Designing a minibinder against a HEPN domain-containing protein

This site on a HEPN domain-containing protein sets aromatic side chains beside a stretch of helix rich in charged groups. A binder has to cover the nonpolar surface while compensating any polar group that it strips of water.

The target sequence is: MVNNNLREGLRWVDQAEADLKTAKDCLKDGNFYASAFFSQQCAEKALKAFLFFKGFRALITHSVLELLEKSSELEAVFNKFIDCGKELDRHYIGSRYPNFYPSGAPYQYYTREVAEKCINCAELILIESKKLMKG

The starting binder, with 68 residues in two helices, is: SLEELEAIYRERKREFNAALERMMKRMEELMENGGGENEELLEEFEAAMEEFARAAYQLLRARKALRS

Here is the predicted structure of the unmutated complex.
Amino acid sequence: MVNNNLREGLRWVDQAEADLKTAKDCLKDGNFYASAFFSQQCAEKALKAFLFFKGFRALITHSVLELLEKSSELEAVFNKFIDCGKELDRHYIGSRYPNFYPSGAPYQYYTREVAEKCINCAELILIESKKLMKG
Amino acid sequence: SLEELEAIYRERKREFNAALERMMKRMEELMENGGGENEELLEEFEAAMEEFARAAYQLLRARKALRS
Repeated sequence: MVNNNLREGLRWVDQAEADLKTAKDCLKDGNFYASAFFSQQCAEKALKAFLFFKGFRALITHSVLELLEKSSELEAVFNKFIDCGKELDRHYIGSRYPNFYPSGAPYQYYTREVAEKCINCAELILIESKKLMKG
Repeated sequence: SLEELEAIYRERKREFNAALERMMKRMEELMENGGGENEELLEEFEAAMEEFARAAYQLLRARKALRS
């Protein structure tokens, strides 16, 4: 039972790691929107990995913030990433809803600095999730 | 082979970038015209993103296997 939860959680970690690498690859290409989007995907999958490892199922949300809130009920350390979750969720929600971006076209909002912040957020969440899955 | 997986990754990246560009242009049109339909382009974008993510995952797994 526990070994199956860990095995499935590590599959999610592998997917999150691939998304983080893709986000960094997109950053190098200058595609800052894609970089931020894959950063959100990394964080979402990393937190799902942790929650699956803890035995949760039916994790259907795409919201990093919701996943952080749930994860923090189990491990308070995740509370420090709440602002990260709010930032990363903008990039997922923005792609679904026209007029979501406050400054006009999406390309104008996305800079190298925004993408780098998103990558850092995602990487820290992934590191913490992996750390808490050891054992 | 690793070479084949790298080629697939690059192809999916090109397809994803094209889908993203079409979606962003449609979003600009919707902002200019005060609304409209974008469901088909959102579905296309999501499919392209999933295929790109899958290719990235398969490439990562292959690279990890070679390190062991």

All structures and outcomes here are computed, with each verdict coming from a modelled interface and none from an assay. Each round makes substitutions in the parent sequence, meaning the best design so far, and is judged against it.

Round 1 tries M49H+L60H. Binder Met49 rests against target Phe37, Phe38 and Gln41, and binder Leu60 against target Glu17 and Ala18. Is the variant predicted to bind more strongly?

Result: Yes, it is predicted to bind more strongly, and it becomes the parent sequence. Both histidines keep the old contacts. His49 adds a hydrogen bond to target Gln41, and His60 hydrogen bonds to target Glu17 and Lys21. Histidine probably suits these partly polar surroundings because it can both pack and hydrogen bond, though neither substitution is tested alone.

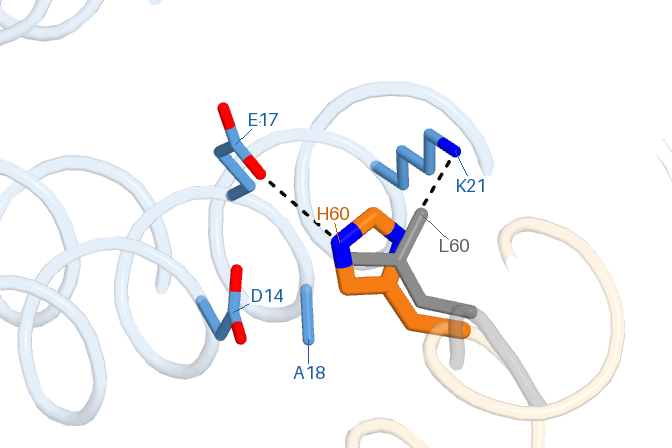
L60H, with the old side chain gray, the new one orange, and target Asp14, Glu17, Ala18 and Lys21 blue. The close-ups each come from a single predicted structure, whose polar contacts are dashed; some don't hold up in repeat predictions, and the text doesn't count them.

Round 2 tries L20R+E28D. Binder Leu20 lies on target Tyr33 and Ala34, while binder Glu28 grazes target Tyr107. What happens to binding?

Result: Predicted binding falls sharply. Arg20 keeps target Tyr33 but loses Ala34, and binder Met24 also leaves Tyr33. Asp28 gains a hydrogen bond to the backbone of target Gly104. The likeliest cost is a charge placed on a nonpolar patch.

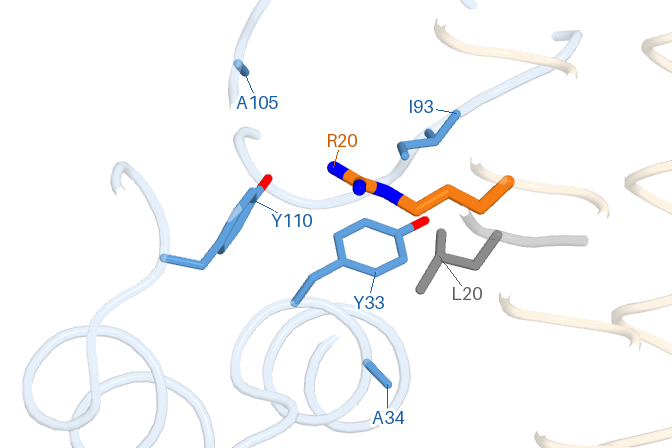
L20R beside target Tyr33, Ala34 and Ile93.

Round 3 tries E28K+N38A. Binder Glu28 only brushes target Tyr107, and Asn38, in the binder's loop, has no lasting contact. Is this a stronger binder than the parent sequence?

Result: No, it is predicted to be about equivalent and is not kept. Neither new residue settles against the target, which may explain why even a charge reversal matters so little.

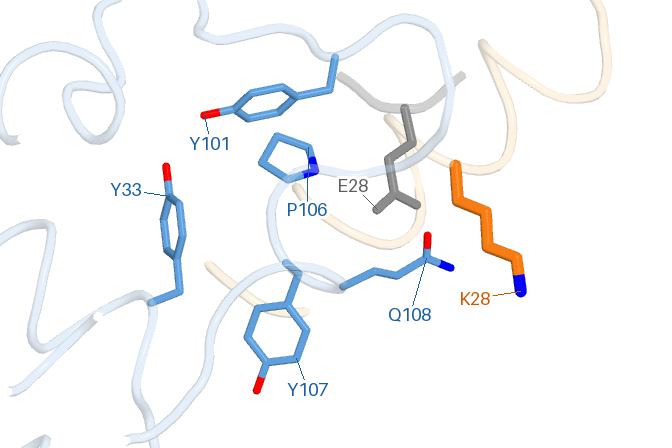
E28K near target Tyr101, Pro106 and Tyr107.

Round 4 tries F45W+Y57H+H60D. Binder Phe45 touches target Phe37, binder Tyr57 covers target Asp14 and Gln15, and binder His60 bonds to target Glu17 and Lys21. How does this look for binding?

Result: Poor; predicted binding deteriorates greatly, and the binder cannot be placed reliably. Asp60 might repel target Glu17, or tryptophan might crowd its site, but the substitutions cannot be separated.

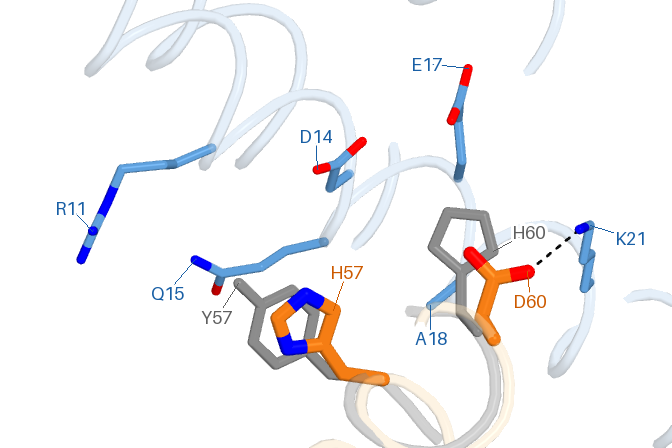
H60D and Y57H with target Asp14, Gln15, Glu17 and Lys21.

Round 5 tries K13R+M24Y. Binder Lys13 forms salt bridges with target Asp25 and Asp29, and binder Met24 meets target Tyr33 and Tyr107. Is the variant predicted to bind more strongly?

Result: No, it is predicted to bind far more weakly. Both new residues keep the old partners, so local contacts do not explain the drop. Elsewhere, binder Phe16 loses target Phe37 and binder His60 loses its hydrogen bond to target Lys21, suggesting that the larger side chains shift the fit.

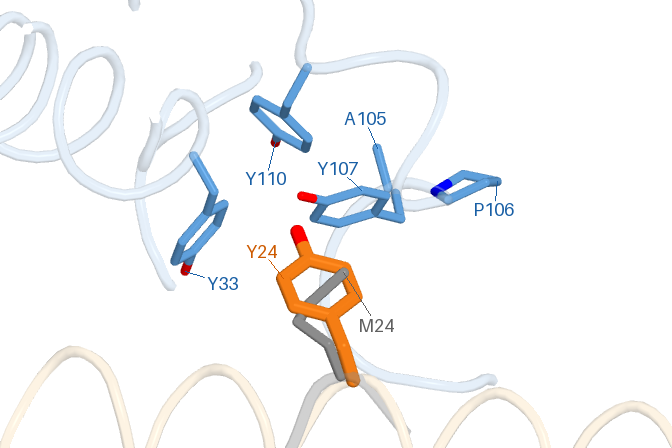
M24Y near target Tyr33 and Tyr107, with the old binder overlaid on the new pose.

Round 6 tries N17S+E28H+Y57I. Binder Asn17 hydrogen bonds to target Asn31, binder Glu28 skims target Tyr107, and binder Tyr57 covers target Asp14 and Gln15. What happens to binding?

Result: It is expected to go down. Ser17 preserves the hydrogen bond, His28 reaches target Gly104 and Ala105, and Ile57 trades target Gln15 for Ala18. Losing the broad tyrosine ring may outweigh the added contacts.

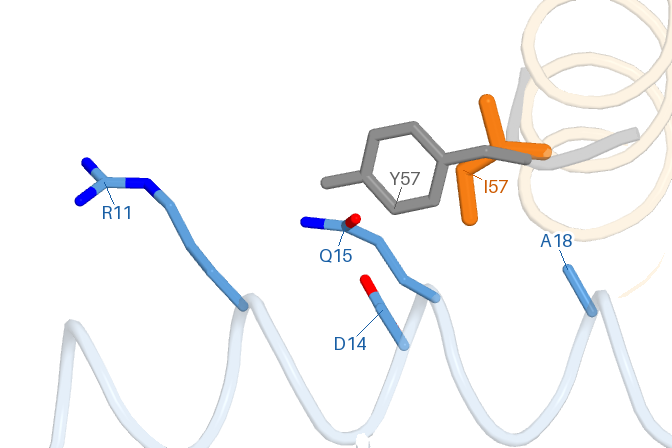
Y57I beside target Asp14, Gln15 and Ala18.

Round 7 tries L42Y+F52D. Binder Leu42 just reaches target Gly94, while binder Phe52 sits against target Thr22 and Phe38. Is this a stronger binder than the parent sequence?

Result: No, it is predicted to be much weaker, and no dependable complex emerges. Burying a carboxylate where a phenyl ring sat is probably costly, although Tyr42 may contribute.

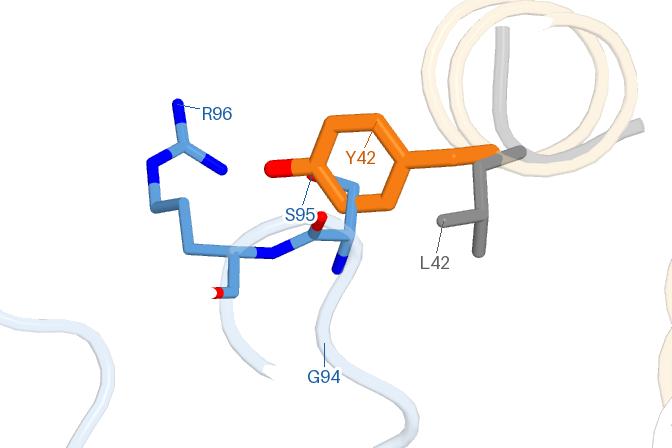
L42Y overlaid on the parent's pose, near target Gly94, Ser95 and Arg96.

Round 8 tries L20M+H60W. Binder Leu20 contacts target Tyr33 and Ala34, and binder His60 links target Glu17 and Lys21. How does this look for binding?

Result: Poor; modelled binding deteriorates. Met20 keeps both partners. Trp60 lies against target Asp14, Glu17 and Ala18 without histidine's hydrogen bonds, and salt bridges to target Glu17 and Asp25 disappear elsewhere. Extra bulk seems a poor exchange for polar pairing.

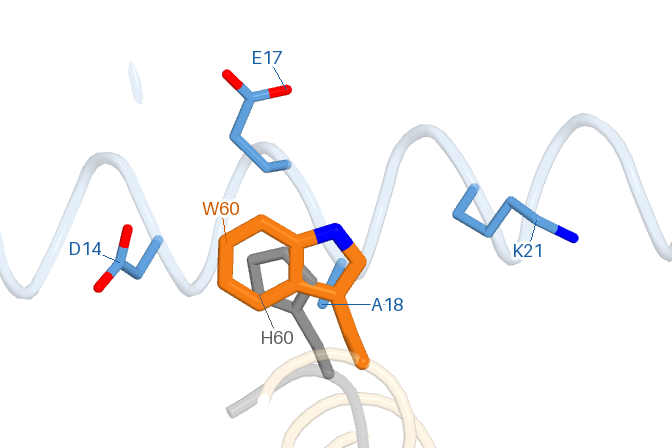
H60W with target Asp14, Glu17, Ala18 and Lys21.

Round 9 tries F16E+N38K. Binder Phe16 nestles among target Ala34, Phe37 and Phe38, whereas binder Asn38 has no regular partner. Is the variant predicted to bind more strongly?

Result: No, it is predicted to bind far more weakly, with no trustworthy placement. Since position 38 accepts alanine in round 3, suspicion falls mainly on glutamate entering a hydrophobic cluster.

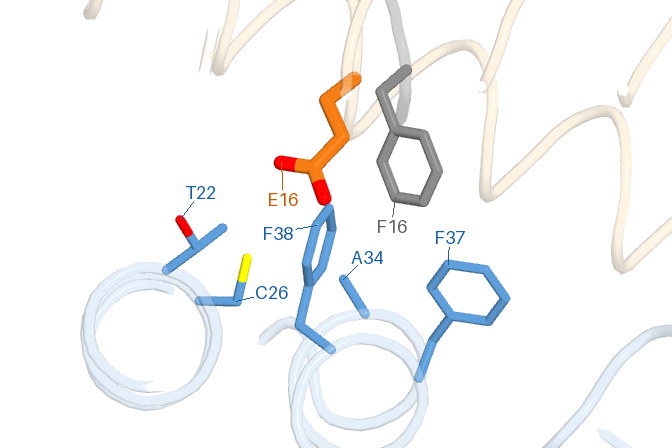
F16E overlaid on the parent's pose, near target Ala34, Phe37 and Phe38.

Round 10 tries F52G+Y57S+H60W. The binder's three original rings meet target Thr22 and Phe38, Asp14 and Gln15, and Glu17, Ala18 and Lys21, respectively. What happens to binding?

Result: It is expected to drop steeply, and the binder's position becomes uncertain. Glycine and serine remove much packing surface, and glycine tends to destabilize helices. Any of the three substitutions could contribute.

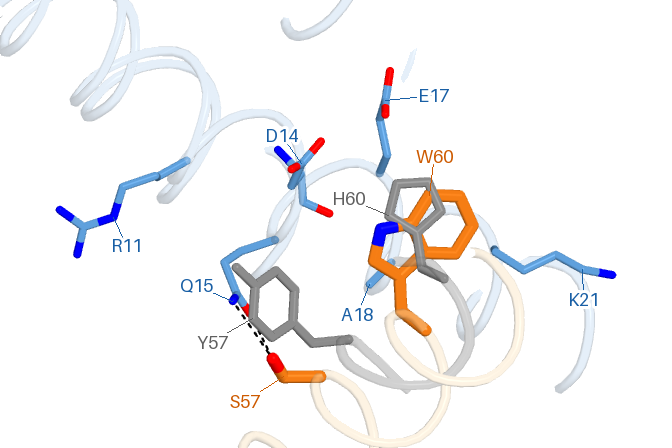
H60W and Y57S with target Asp14, Gln15, Glu17 and Lys21.

Round 11 tries M23I+E28D+H60Y. Binder Met23 and Glu28 lightly touch target Ile93 and Tyr107, respectively, and binder His60 bonds to target Glu17 and Lys21. Is this a stronger binder than the parent sequence?

Result: No, it is computed to be weaker. Ile23 and Asp28 make little or no contact. Tyr60 packs without hydrogen bonding, and binder Lys64 loses its salt bridge to target Glu17. The echo of round 8 suggests that larger rings disturb this polar network.

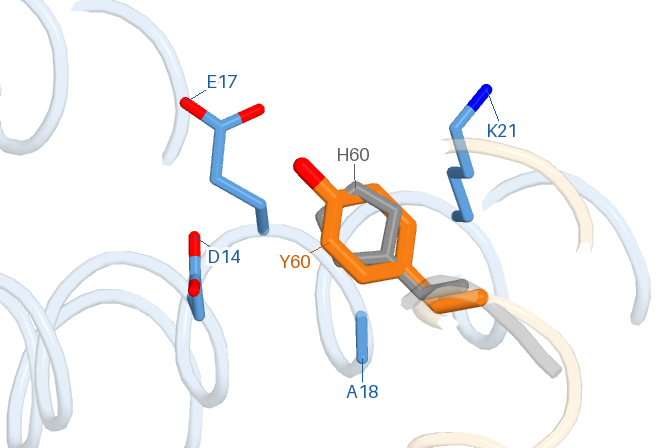
H60Y with target Asp14, Glu17, Ala18 and Lys21.

Round 12 tries F16Y+Y57R+H60L. Binder Phe16 touches target Ala34, Phe37 and Phe38, while binder Tyr57 and His60 line the target helix from Asp14 to Lys21. How does this look for binding?

Result: Very poor; predicted binding deteriorates greatly, leaving no reliable contacts to inspect. Plausible costs include a buried hydroxyl at binder position 16, a missing ring at 57 and lost hydrogen bonds at 60.

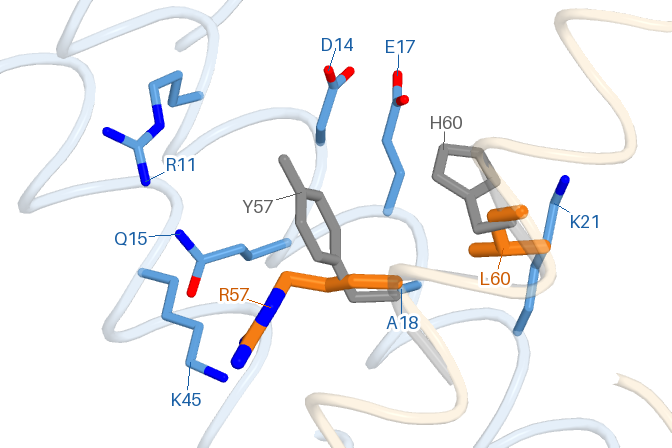
H60L and Y57R overlaid on the parent's pose, near target Arg11, Asp14, Glu17 and Lys21.

Round 13 tries H49M+Y57R+H60L. Binder His49 meets target Phe37, Phe38 and Gln41, binder Tyr57 covers target Asp14 and Gln15, and binder His60 bonds to target Glu17 and Lys21. Is the variant predicted to bind more strongly?

Result: No, it is predicted to bind far more weakly and finds no convincing position. This variant is simply the starting binder with Y57R. Because the starting binder has a defined interface, the comparison implicates Arg57, perhaps through lost ring packing or repulsion from target Arg11.

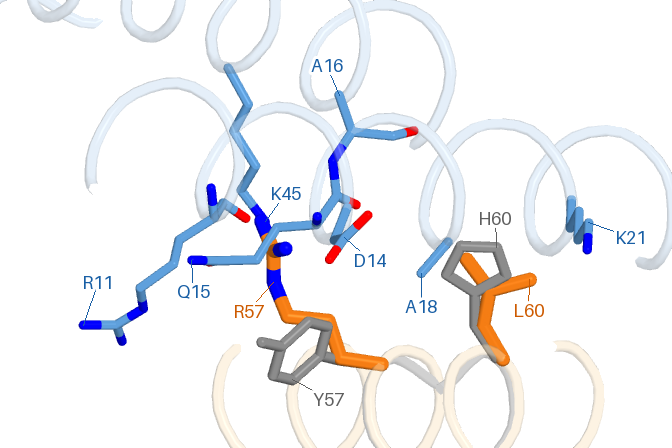
H60L and Y57R overlaid on the parent's pose, near target Arg11, Asp14, Gln15 and Lys21.

Round 14 tries N17V+M31A+R61M. Binder Asn17 hydrogen bonds to target Asn31, binder Met31 grazes target Tyr101, and binder Arg61 has no persistent contact. What happens to binding?

Result: It is predicted to go up, and this variant becomes the parent sequence. Val17 rests against target Asn31, Met61 reaches target Asp14, and Ala31 stays clear. Elsewhere, binder Leu42 settles onto target Gly94 and binder Glu46 bonds to the backbone of target Ser95. Closer seating may explain the gain, but no single substitution can take the credit.

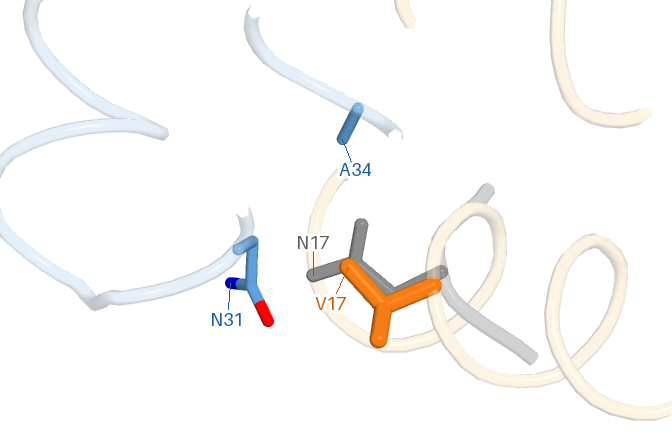
N17V beside target Asn31 and Ala34.

Round 15 tries L20H+A56V. Binder Leu20 lies on target Tyr33 and Ala34, and binder Ala56 just reaches target Ala18 and Thr22. Is this a stronger binder than the parent sequence?

Result: No, it is predicted to be much weaker. His20 loses target Ala34, as arginine does in round 2. Val56 presses on both its neighbours, but binder His49 loses target Phe38 and Gln41. Polarity at position 20, wedging by valine, or both may be responsible.

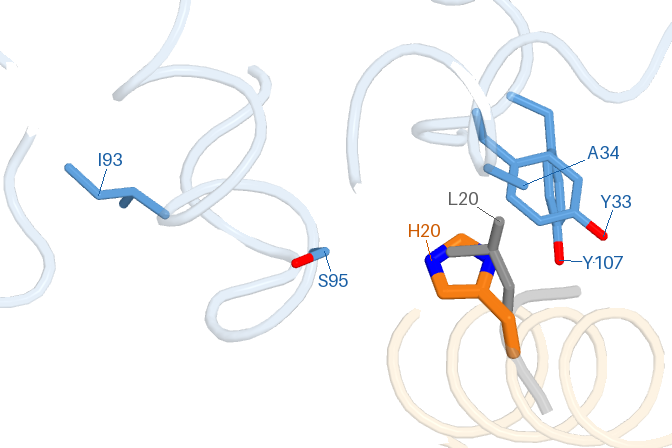
L20H beside target Tyr33, Ala34 and Ile93.

Round 16 tries E21Q+M27L+F52M. Binder Glu21 brushes target Tyr107, binder Met27 touches target Tyr101, and binder Phe52 meets target Thr22 and Phe38. How does this look for binding?

Result: Unremarkable, with predicted binding about unchanged, so the parent sequence stays. Gln21 remains peripheral and Leu27 loses contact, while Met52 keeps both partners. Position 52 may therefore need nonpolar bulk more than a ring.

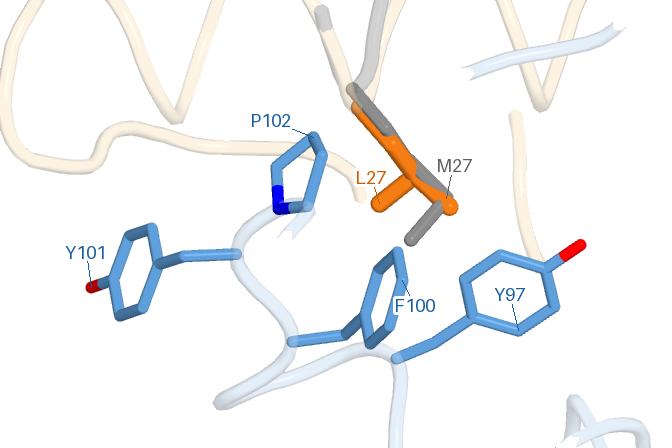
M27L near target Phe100, Tyr101 and Pro102.

The best design is N17V+M31A+M49H+L60H+R61M, from rounds 1 and 14, and it is predicted to bind far better than the starting binder.

Its sequence is: SLEELEAIYRERKREFVAALERMMKRMEELAENGGGENEELLEEFEAAHEEFARAAYQLHMARKALRS

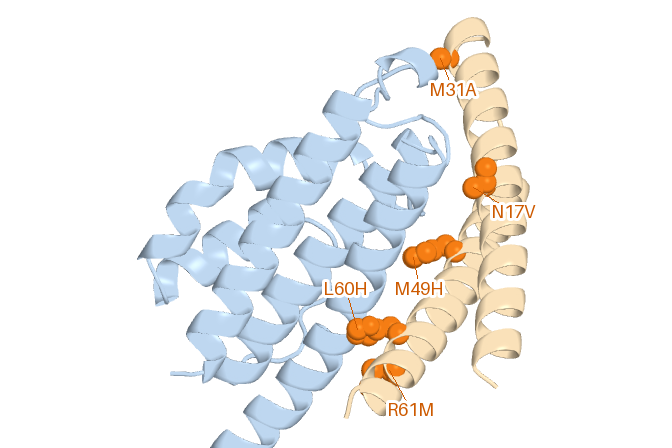
The final complex, with the target pale blue, the binder pale orange and the substituted side chains as orange spheres.

The predictions favor a nonpolar centre, with binder Phe16, Leu20, Met24, Phe45 and Phe52 covering the target surface around Tyr33, Ala34, Phe37 and Phe38. Methionine appears acceptable at 52. Histidine is favored at binder positions 49 and 60, tested as a pair, although only His60 retains its hydrogen bonds in the final design.

Around that centre, the favored binder offers Tyr9 to target Asp25, Lys13 to target Asp25 and Asp29, and Val17 to target Asn31, while its Tyr57, Met61 and Lys64 gather around target Asp14. With the caution that substitutions come in groups, the predictions argue against charge at binder positions 16, 20 and 52, larger rings at 60, and replacing Tyr57.